Nanobody design review: an AlpA family transcriptional regulator

The target is a bacterial AlpA family transcriptional regulator: MARTLHFNQSNPIPGTGFLRLAQIVGDVKQEIPPLLPISKTAWYNGVKSGIYPKPIQLNPRTTVYKVEDIKALIERLSSQQA

The starting binder is a nanobody, numbered sequentially along its chain: QVQLQESGGGLVQAGGSLRLSCAASGSLSLILSMGWYRQAPGKQRELVAAILIFGTIYYANSVKGRFTISRDNAANTVYLQMNSLKPEDTAVYYCNVQDIDRRSRLVEYWGQGTQVTVSS

Co-folded model of the target and the binder:
Amino acid sequence: MARTLHFNQSNPIPGTGFLRLAQIVGDVKQEIPPLLPISKTAWYNGVKSGIYPKPIQLNPRTTVYKVEDIKALIERLSSQQA
Amino acid sequence: QVQLQESGGGLVQAGGSLRLSCAASGSLSLILSMGWYRQAPGKQRELVAAILIFGTIYYANSVKGRFTISRDNAANTVYLQMNSLKPEDTAVYYCNVQDIDRRSRLVEYWGQGTQVTVSS
């Protein structure tokens, strides 16, 4: 049996079904690389226009995106690559 | 179930080179990133380098120009070529894989870590 340390598929539900903006477009101050090659400004414009998923307000100070919606976006963007 | 198989660590003199590898196997679904973190004694774990799903490559400022990350997509394997090593690079290096599973949940996998020691 390999001694590989890894997280099981049973990650906690809170925080595993949602992403914050910084996890999508990156954050230089937090040293978070951008998952998608989309600037923060372009992201907001795309949300407004409807081409990117709308956020969910968990509370007045916490805005998140469903991982399911981001997965669908990634799959769409991947199919548009030449 | 996912397994990460790391290799390539060891002891090396300052100025030397090492190449780390990490092969991911198991039920991965949509790999968002593969990369390397490191943790020196008494320090917080820090991101060293990562390759993200659309090809973006990240390097920590402290390793830019000296380290090169690469990925073999067919083998789900990520490599870290570490050149011009300094004593400050001494740490346990951890492979990290972020995946969105079939239930649309963000899952993070970590290797056991491999020791890199750079002597002056």

The starting binder covers a target loop running from Pro33 to Pro37, a helical face from Val67 to Leu77, and loop backbone at Thr16. CDR1 and CDR2 lie mainly over the prolines, leucines and isoleucine of this site, while CDR3 reaches from the helix to target Thr16. All structures here are predicted, and every outcome is computed from them rather than measured. Each mutant is made from, and compared with, the best binder so far, called the template.

The first mutant is L32F/F54N/Y58F. Binder Leu32 rests on target Leu35, Tyr58 on target Pro33, and Phe54 among target Leu36, Pro37, Ile74 and Leu77. It scores far below the template and yields no reliable pose. Replacing a ring in a hydrophobic patch with a small amide is a plausible cause, though the substitutions are not separated.

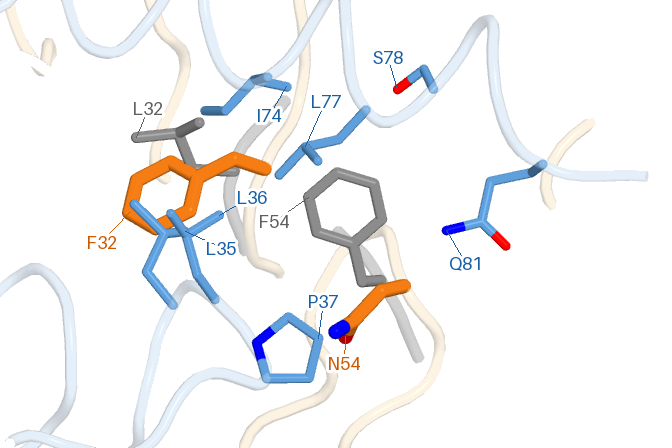
F54N and L32F laid onto the earlier pose, with old side chains gray, new ones orange, and target residues including Leu35, Leu36 and Ile74 blue. Only one of the repeated predictions is pictured each time, with dashes for its possible hydrogen bonds; the text counts only contacts that most of the models share.

L106W/V107L/E108L alters CDR3, where Leu106 shares a backbone hydrogen bond with target Thr16 and the other two have no lasting contact. The mutant scores below the template. In a shifted pose, Trp106 bonds to target Gly15 instead and touches target Leu19, Leu35 and Val67, while Leu107 meets target Pro12 and Pro14 and Leu108 pairs backbones with target Ile13. The added bulk may push the loop out of a better register.

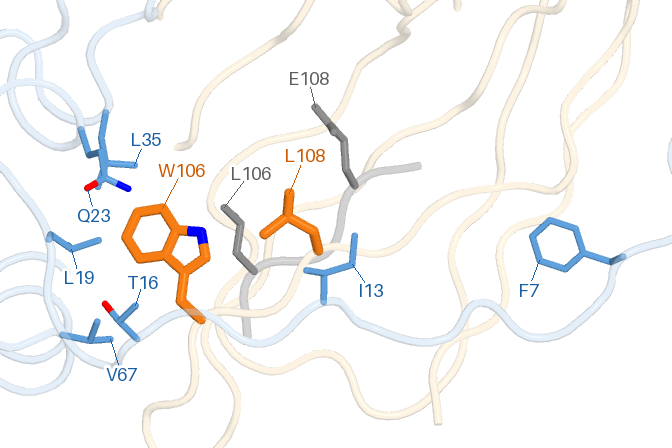
L106W and E108L with target Ile13, Thr16, Leu19 and Val67.

S33Q/Y58W replaces binder Ser33, which has no steady partner, and Tyr58, which lies on target Pro33. It scores above the template and takes its place. Trp58 spans target Glu31 and Pro33, and Gln33 grazes that proline. The pose shifts, loosening Phe54 from target Pro37 and Thr56 from target Pro34. A broader aromatic face probably suits the proline, but Gln33 may contribute.

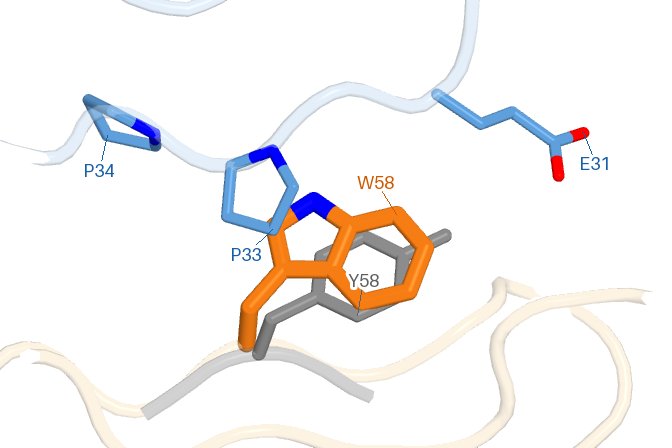
Y58W with target Glu31, Pro33 and Pro34.

Next comes L32G/F54Y/E108T. Leu32 contacts target Leu35; Phe54 now contacts target Leu36, Ile74, Leu77, Ser78 and Gln81; Glu108 pairs backbones with target Arg3 and touches target Leu5. This mutant scores far below the template and cannot be placed with confidence. Glycine removes a nonpolar side chain and tyrosine adds a hydroxyl to a largely nonpolar patch, and either could be responsible.

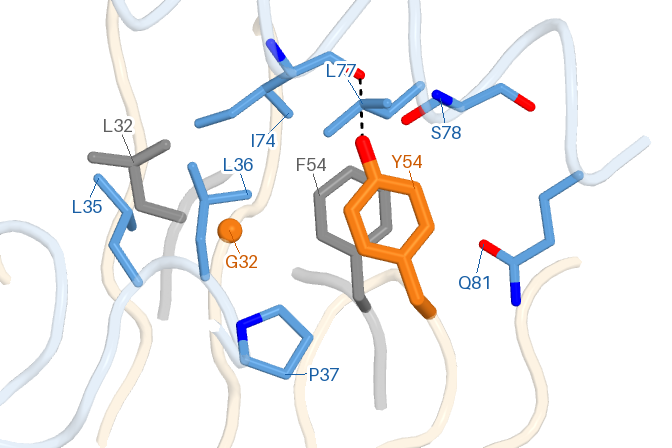
F54Y and L32G with target Leu35, Leu36, Ile74 and Leu77.

In T56I/R105L, both old residues make only light contact, Thr56 with target Pro34 and Arg105 with target Thr16 and Val67. The pair scores below the template. Ile56 lies against target Pro34, Leu36 and Pro37, and Leu105 against target Gly15 and Thr16. Packing increases, so the contacts do not explain the decline.

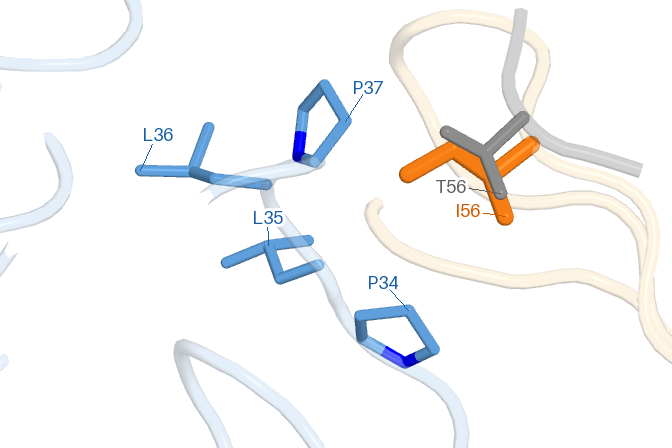
T56I with target Pro34, Leu36 and Pro37.

D101Y/R105G/V107L changes CDR3 residues that brush the target: Asp101 at its Lys71, Arg105 at its Thr16 and Val67, and Val107 at its Arg3 and Leu5. The score falls far below the template's. With no dependable pose, one can only suspect that a bulky ring and a flexible glycine disturb the loop's shape.

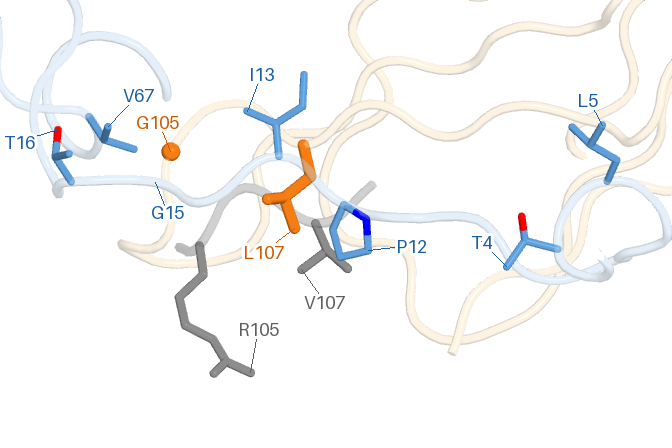
V107L and R105G with target Leu5, Thr16 and Val67.

L32I/L52A/R105L acts on all three CDRs. Leu32 touches target Leu35, Leu52 touches target Pro33 and Leu35, and Arg105 skims target Thr16 and Val67. Scoring above the template, this mutant is carried forward. Ile32 and Ala52 both keep target Leu35, and Leu105 meets target Gly15 and Thr16. A shift in pose brings binder Ala50 onto target Pro33 and Tyr109 onto target Pro12. The smaller Ala52 may let the target loop settle closer. R105L has now appeared in both a loss and a gain, so its own effect is unclear.

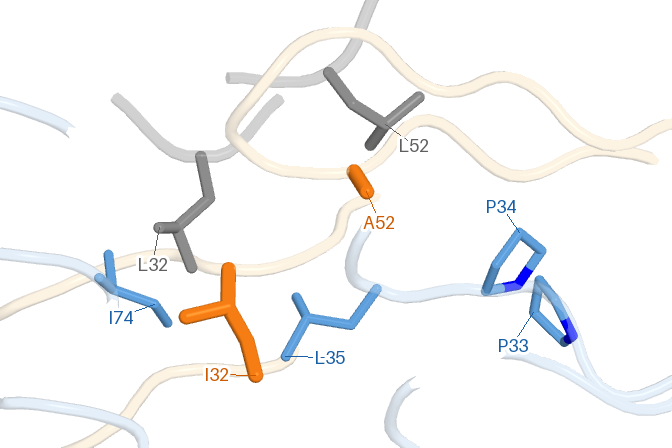
L52A and L32I with target Pro33, Leu35 and Ile74.

L30D/S104D/L106G replaces Leu30, loosely touching target Lys71 and Ile74, Ser104, against target Glu68, and Leu106, backbone-bonded to target Thr16. It scores far below the template, with no trustworthy pose. Asp104 would put like charge beside target Glu68, and Gly106 may slacken the paired backbone.

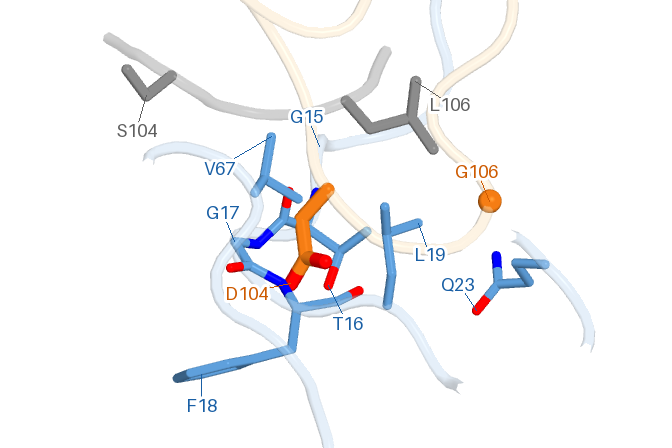
S104D and L106G laid onto the earlier pose, with target Thr16, Leu19 and Val67.

With W58Y/L105P/V107L, the residues replaced are Trp58 on target Glu31 and Pro33, Leu105 on target Gly15 and Thr16, and Val107, just reaching target Pro12, Ile13 and Gly15. The mutant scores far below the template, and its position on the target is uncertain. Proline may distort the backbone next to the bond with target Thr16, while tyrosine offers less ring surface.

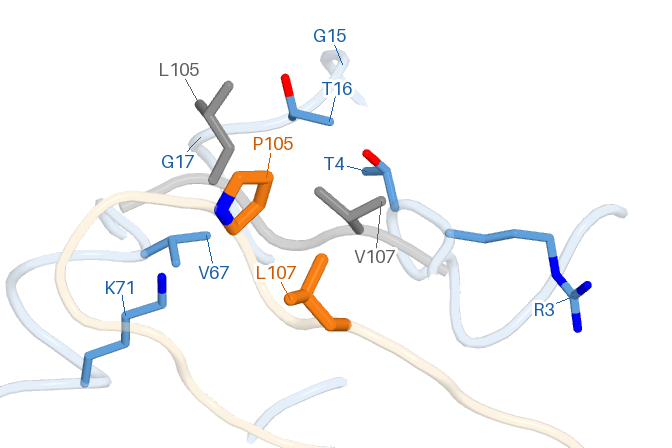
L105P and V107L with target Gly15, Thr16 and Gly17.

W58Y/S104L/L105S changes the same Trp58 and Leu105, along with Ser104 beside target Glu68. It too scores far below the template and gives no credible pose. Reduced packing at binder positions 58 and 105 is a possible reason, but the leucine cannot be cleared.

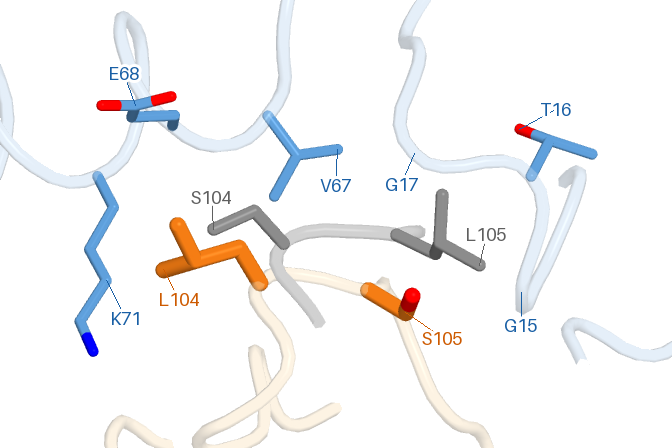
S104L and L105S with target Thr16, Val67 and Glu68.

In L30I/I57T/Q98L, Leu30 has faint contact with target Lys71 and Ile74, while Ile57 and Gln98 have no steady partner. The mutant scores above the template and succeeds it. Ile30 rests on target Lys71, Leu98 grazes target Leu35, and Thr57 stays out of contact. Binder Ile32, Gln33 and Phe54 gain target Ile74, Leu35 and Pro37 respectively, while Phe54 leaves target Ser78 and Tyr109 leaves target Pro12. The benefit may be indirect, through better seating of neighboring residues on the hydrophobic patch.

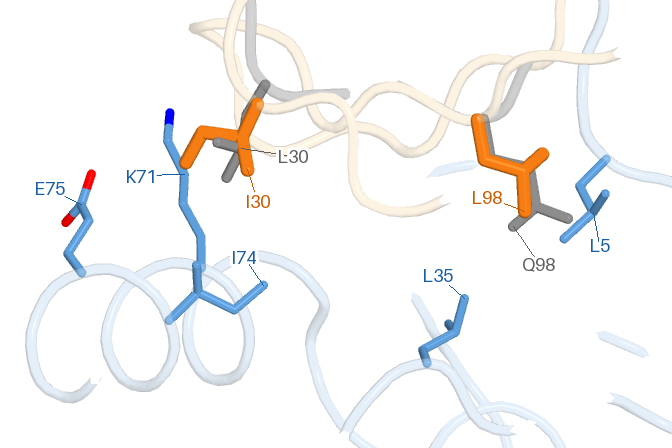
L30I and Q98L with target Leu35, Lys71 and Ile74.

A52R/W58Y/L105P replaces Ala52 on target Leu35, Trp58 on target Glu31 and Pro33, and Leu105 on target Thr16. It scores far below the template, and no convincing pose emerges. A long charged arginine seems ill suited to target Leu35, but the other two substitutions have already shared in a large loss without it.

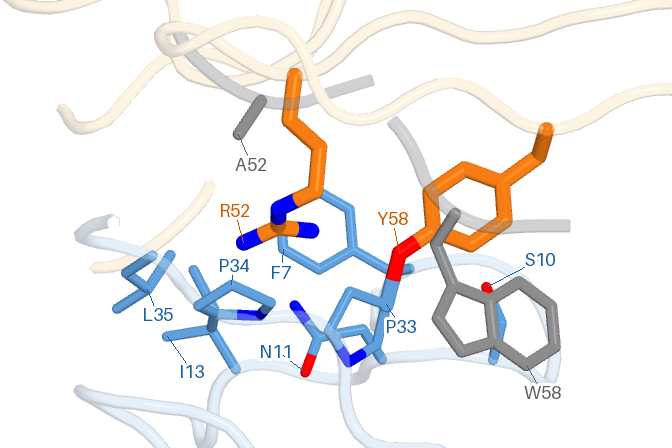
A52R and W58Y with target Pro33, Pro34 and Leu35.

F54R/S104G/Y109N involves Phe54, set against target Leu36, Pro37, Leu77 and Gln81, Ser104, on target Glu68, and Tyr109, now without a partner. The result scores far below the template. No pose is reliable, but exchanging the ring for a charge among nonpolar side chains is the likeliest problem.

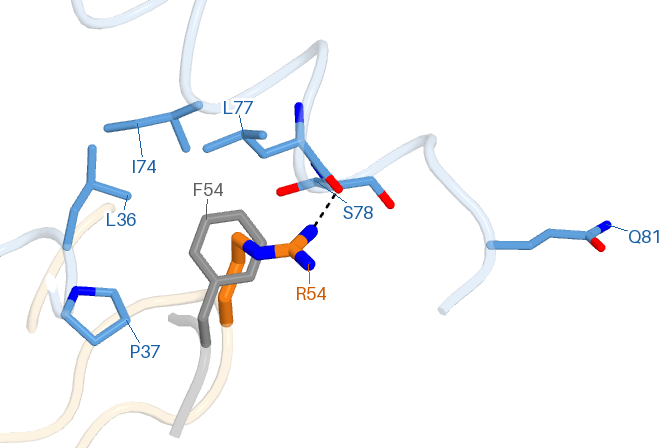
F54R with target Leu36, Pro37, Leu77 and Gln81.

R102K/L106H swaps Arg102, which brushes target Lys71, and Leu106, the backbone partner of target Thr16. This mutant scores below the template. Lys102 keeps the light contact, and His106 keeps the bond and adds packing against target Thr16 and Leu19, but binder Ile32 loses target Ile74. That loss, or a polar ring beside a leucine, may be the cost.

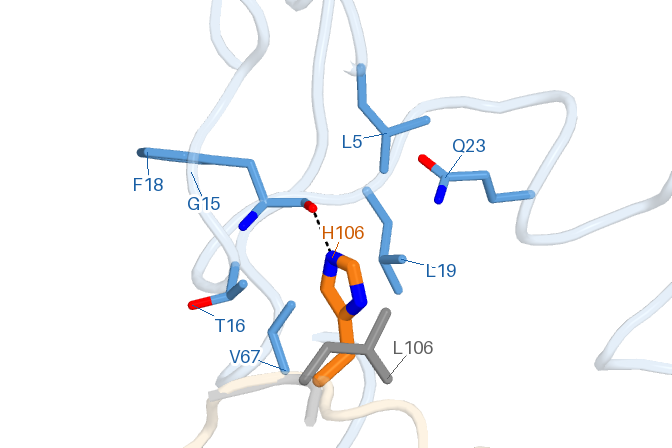
L106H with target Thr16 and Leu19.

R102K/S104A repeats the substitution near target Lys71 and trims Ser104, which lies on target Glu68. It scores about level with the template, which is retained. Lys102 and Ala104 keep the old contacts, and binder Glu108 picks up target Ile13. The serine hydroxyl appears dispensable, and the apparent tolerance of Lys102 points to L106H as the likelier cause of the previous decline.

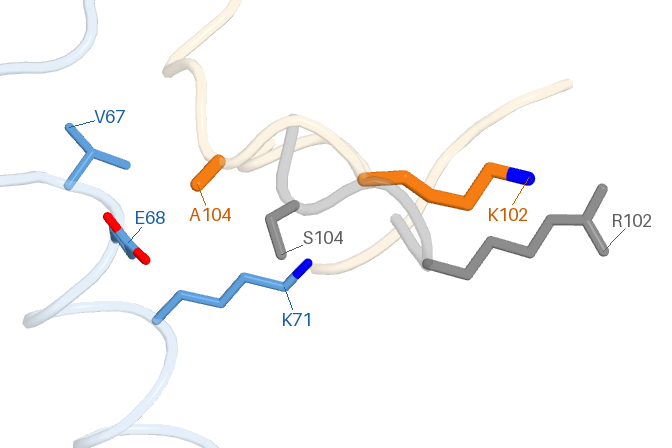
S104A and R102K with target Val67, Glu68 and Lys71.

F54Y/L98N/S104V alters Phe54 between the target's loop and helix, Leu98 at the edge of target Leu35, and Ser104 on target Glu68. It scores far below the template. Tyr54 packs into the patch without target Pro37 and hydrogen-bonds to target Ser78 and to the backbone of target Ile74 and Ser78. Asn98 makes no steady contact, and Val104 adds target Val67. Binder Ile30 gains target Glu75, and Gln33 gains target Pro33 and a bond to the backbone of target Pro34, but the Asp101 backbone loses its bond to target Lys71. The new hydrogen bonds may not repay what is lost, although the contacts hardly explain so large a drop.

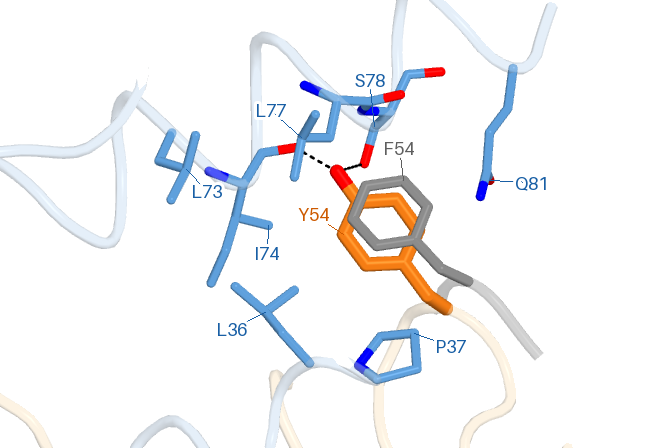
F54Y with target Leu36, Ile74, Leu77 and Ser78.

I32L/W58H/L105R replaces binder Ile32 on target Leu35 and Ile74, Trp58 on target Glu31 and Pro33, and Leu105 on target Thr16. The score comes in below the template's. Leu32 keeps only target Leu35, His58 keeps only target Pro33, and Arg105 stays on target Thr16. Binder Ile30, Leu98 and Leu106 gain packing on target Ile74, Leu35 and Leu19 respectively, which perhaps fails to offset the narrower coverage at positions 32 and 58.

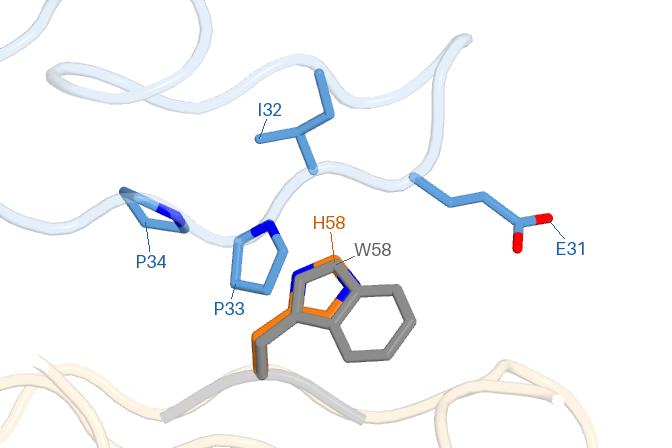
W58H with target Glu31 and Pro33.

In I53Y/S104Y/Y109V, Ile53 skims target Leu35 and Ile74, Ser104 touches target Glu68, and Tyr109 has no lasting contact. The mutant scores below the template. Tyr53 lies on target Ile74, Tyr104 on target Glu68 and Lys71, and Val109 remains free. Binder Ile30 gains target Ile74 and Phe54 gains target Ser78. Target Lys71 now bonds to binder Ser29 instead of the Asp101 backbone, suggesting that the large Tyr104 diverts the lysine from CDR3.

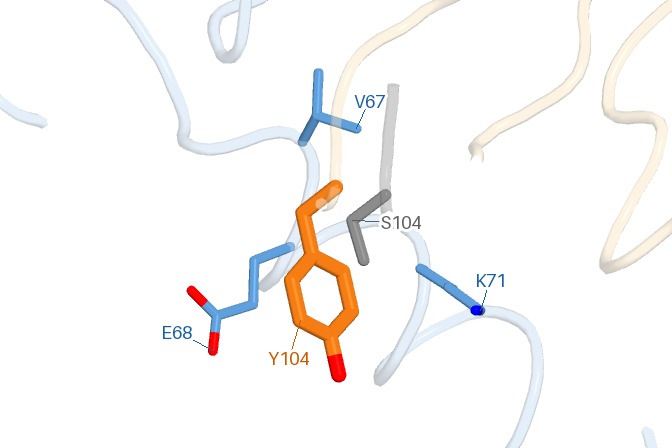
S104Y with target Val67, Glu68 and Lys71.

The best design combines S33Q/Y58W, L32I/L52A/R105L and L30I/I57T/Q98L. It scores far above the starting nanobody, and its interface is predicted with confidence.

Its sequence is: QVQLQESGGGLVQAGGSLRLSCAASGSLSIIIQMGWYRQAPGKQRELVAAIAIFGTTWYANSVKGRFTISRDNAANTVYLQMNSLKPEDTAVYYCNVLDIDRRSLLVEYWGQGTQVTVSS

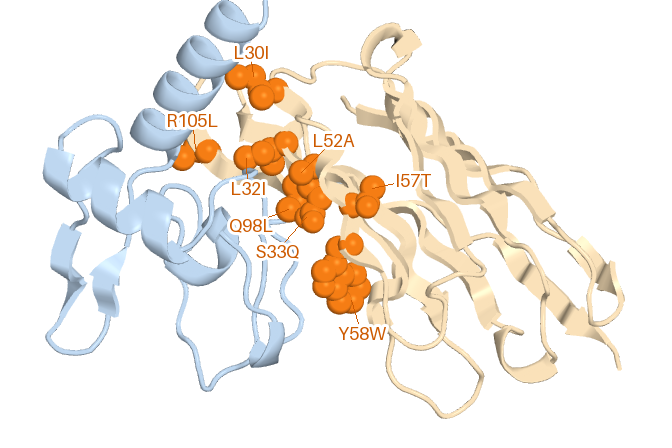
The whole final complex, with the target pale blue, the binder pale orange, and side chains that differ from the start as orange spheres.

The predictions favor a binder that covers the target's Pro33 to Pro37 loop and the adjoining helix with well-fitted nonpolar side chains. Two binder rings stand out: Phe54 against target Leu36, Pro37, Leu77 and Gln81, and Trp58 across target Glu31 and Pro33, with Leu47 and Ala50 also meeting that proline. Binder Ile32, Gln33 and a small Ala52 surround target Leu35, while Ile30, Ile32 and Ile100 rest on the helix. In CDR3, the predictions favor serine or alanine at 104 beside target Glu68, leucines at 105 and 106, and two hydrogen bonds from the binder's backbone, Asp101 to target Lys71 and Leu106 to target Thr16.

They disfavor polar or charged replacements for Phe54, tyrosine included, as well as smaller rings at 58, bulk or negative charge at 104, histidine or tryptophan at 106, and glycine or proline where tried from 104 to 106. Because every mutant carries several substitutions, these preferences are inferences. Extra contacts alone do not raise predicted binding, and several mutants that add them score lower while disturbing contacts already in place.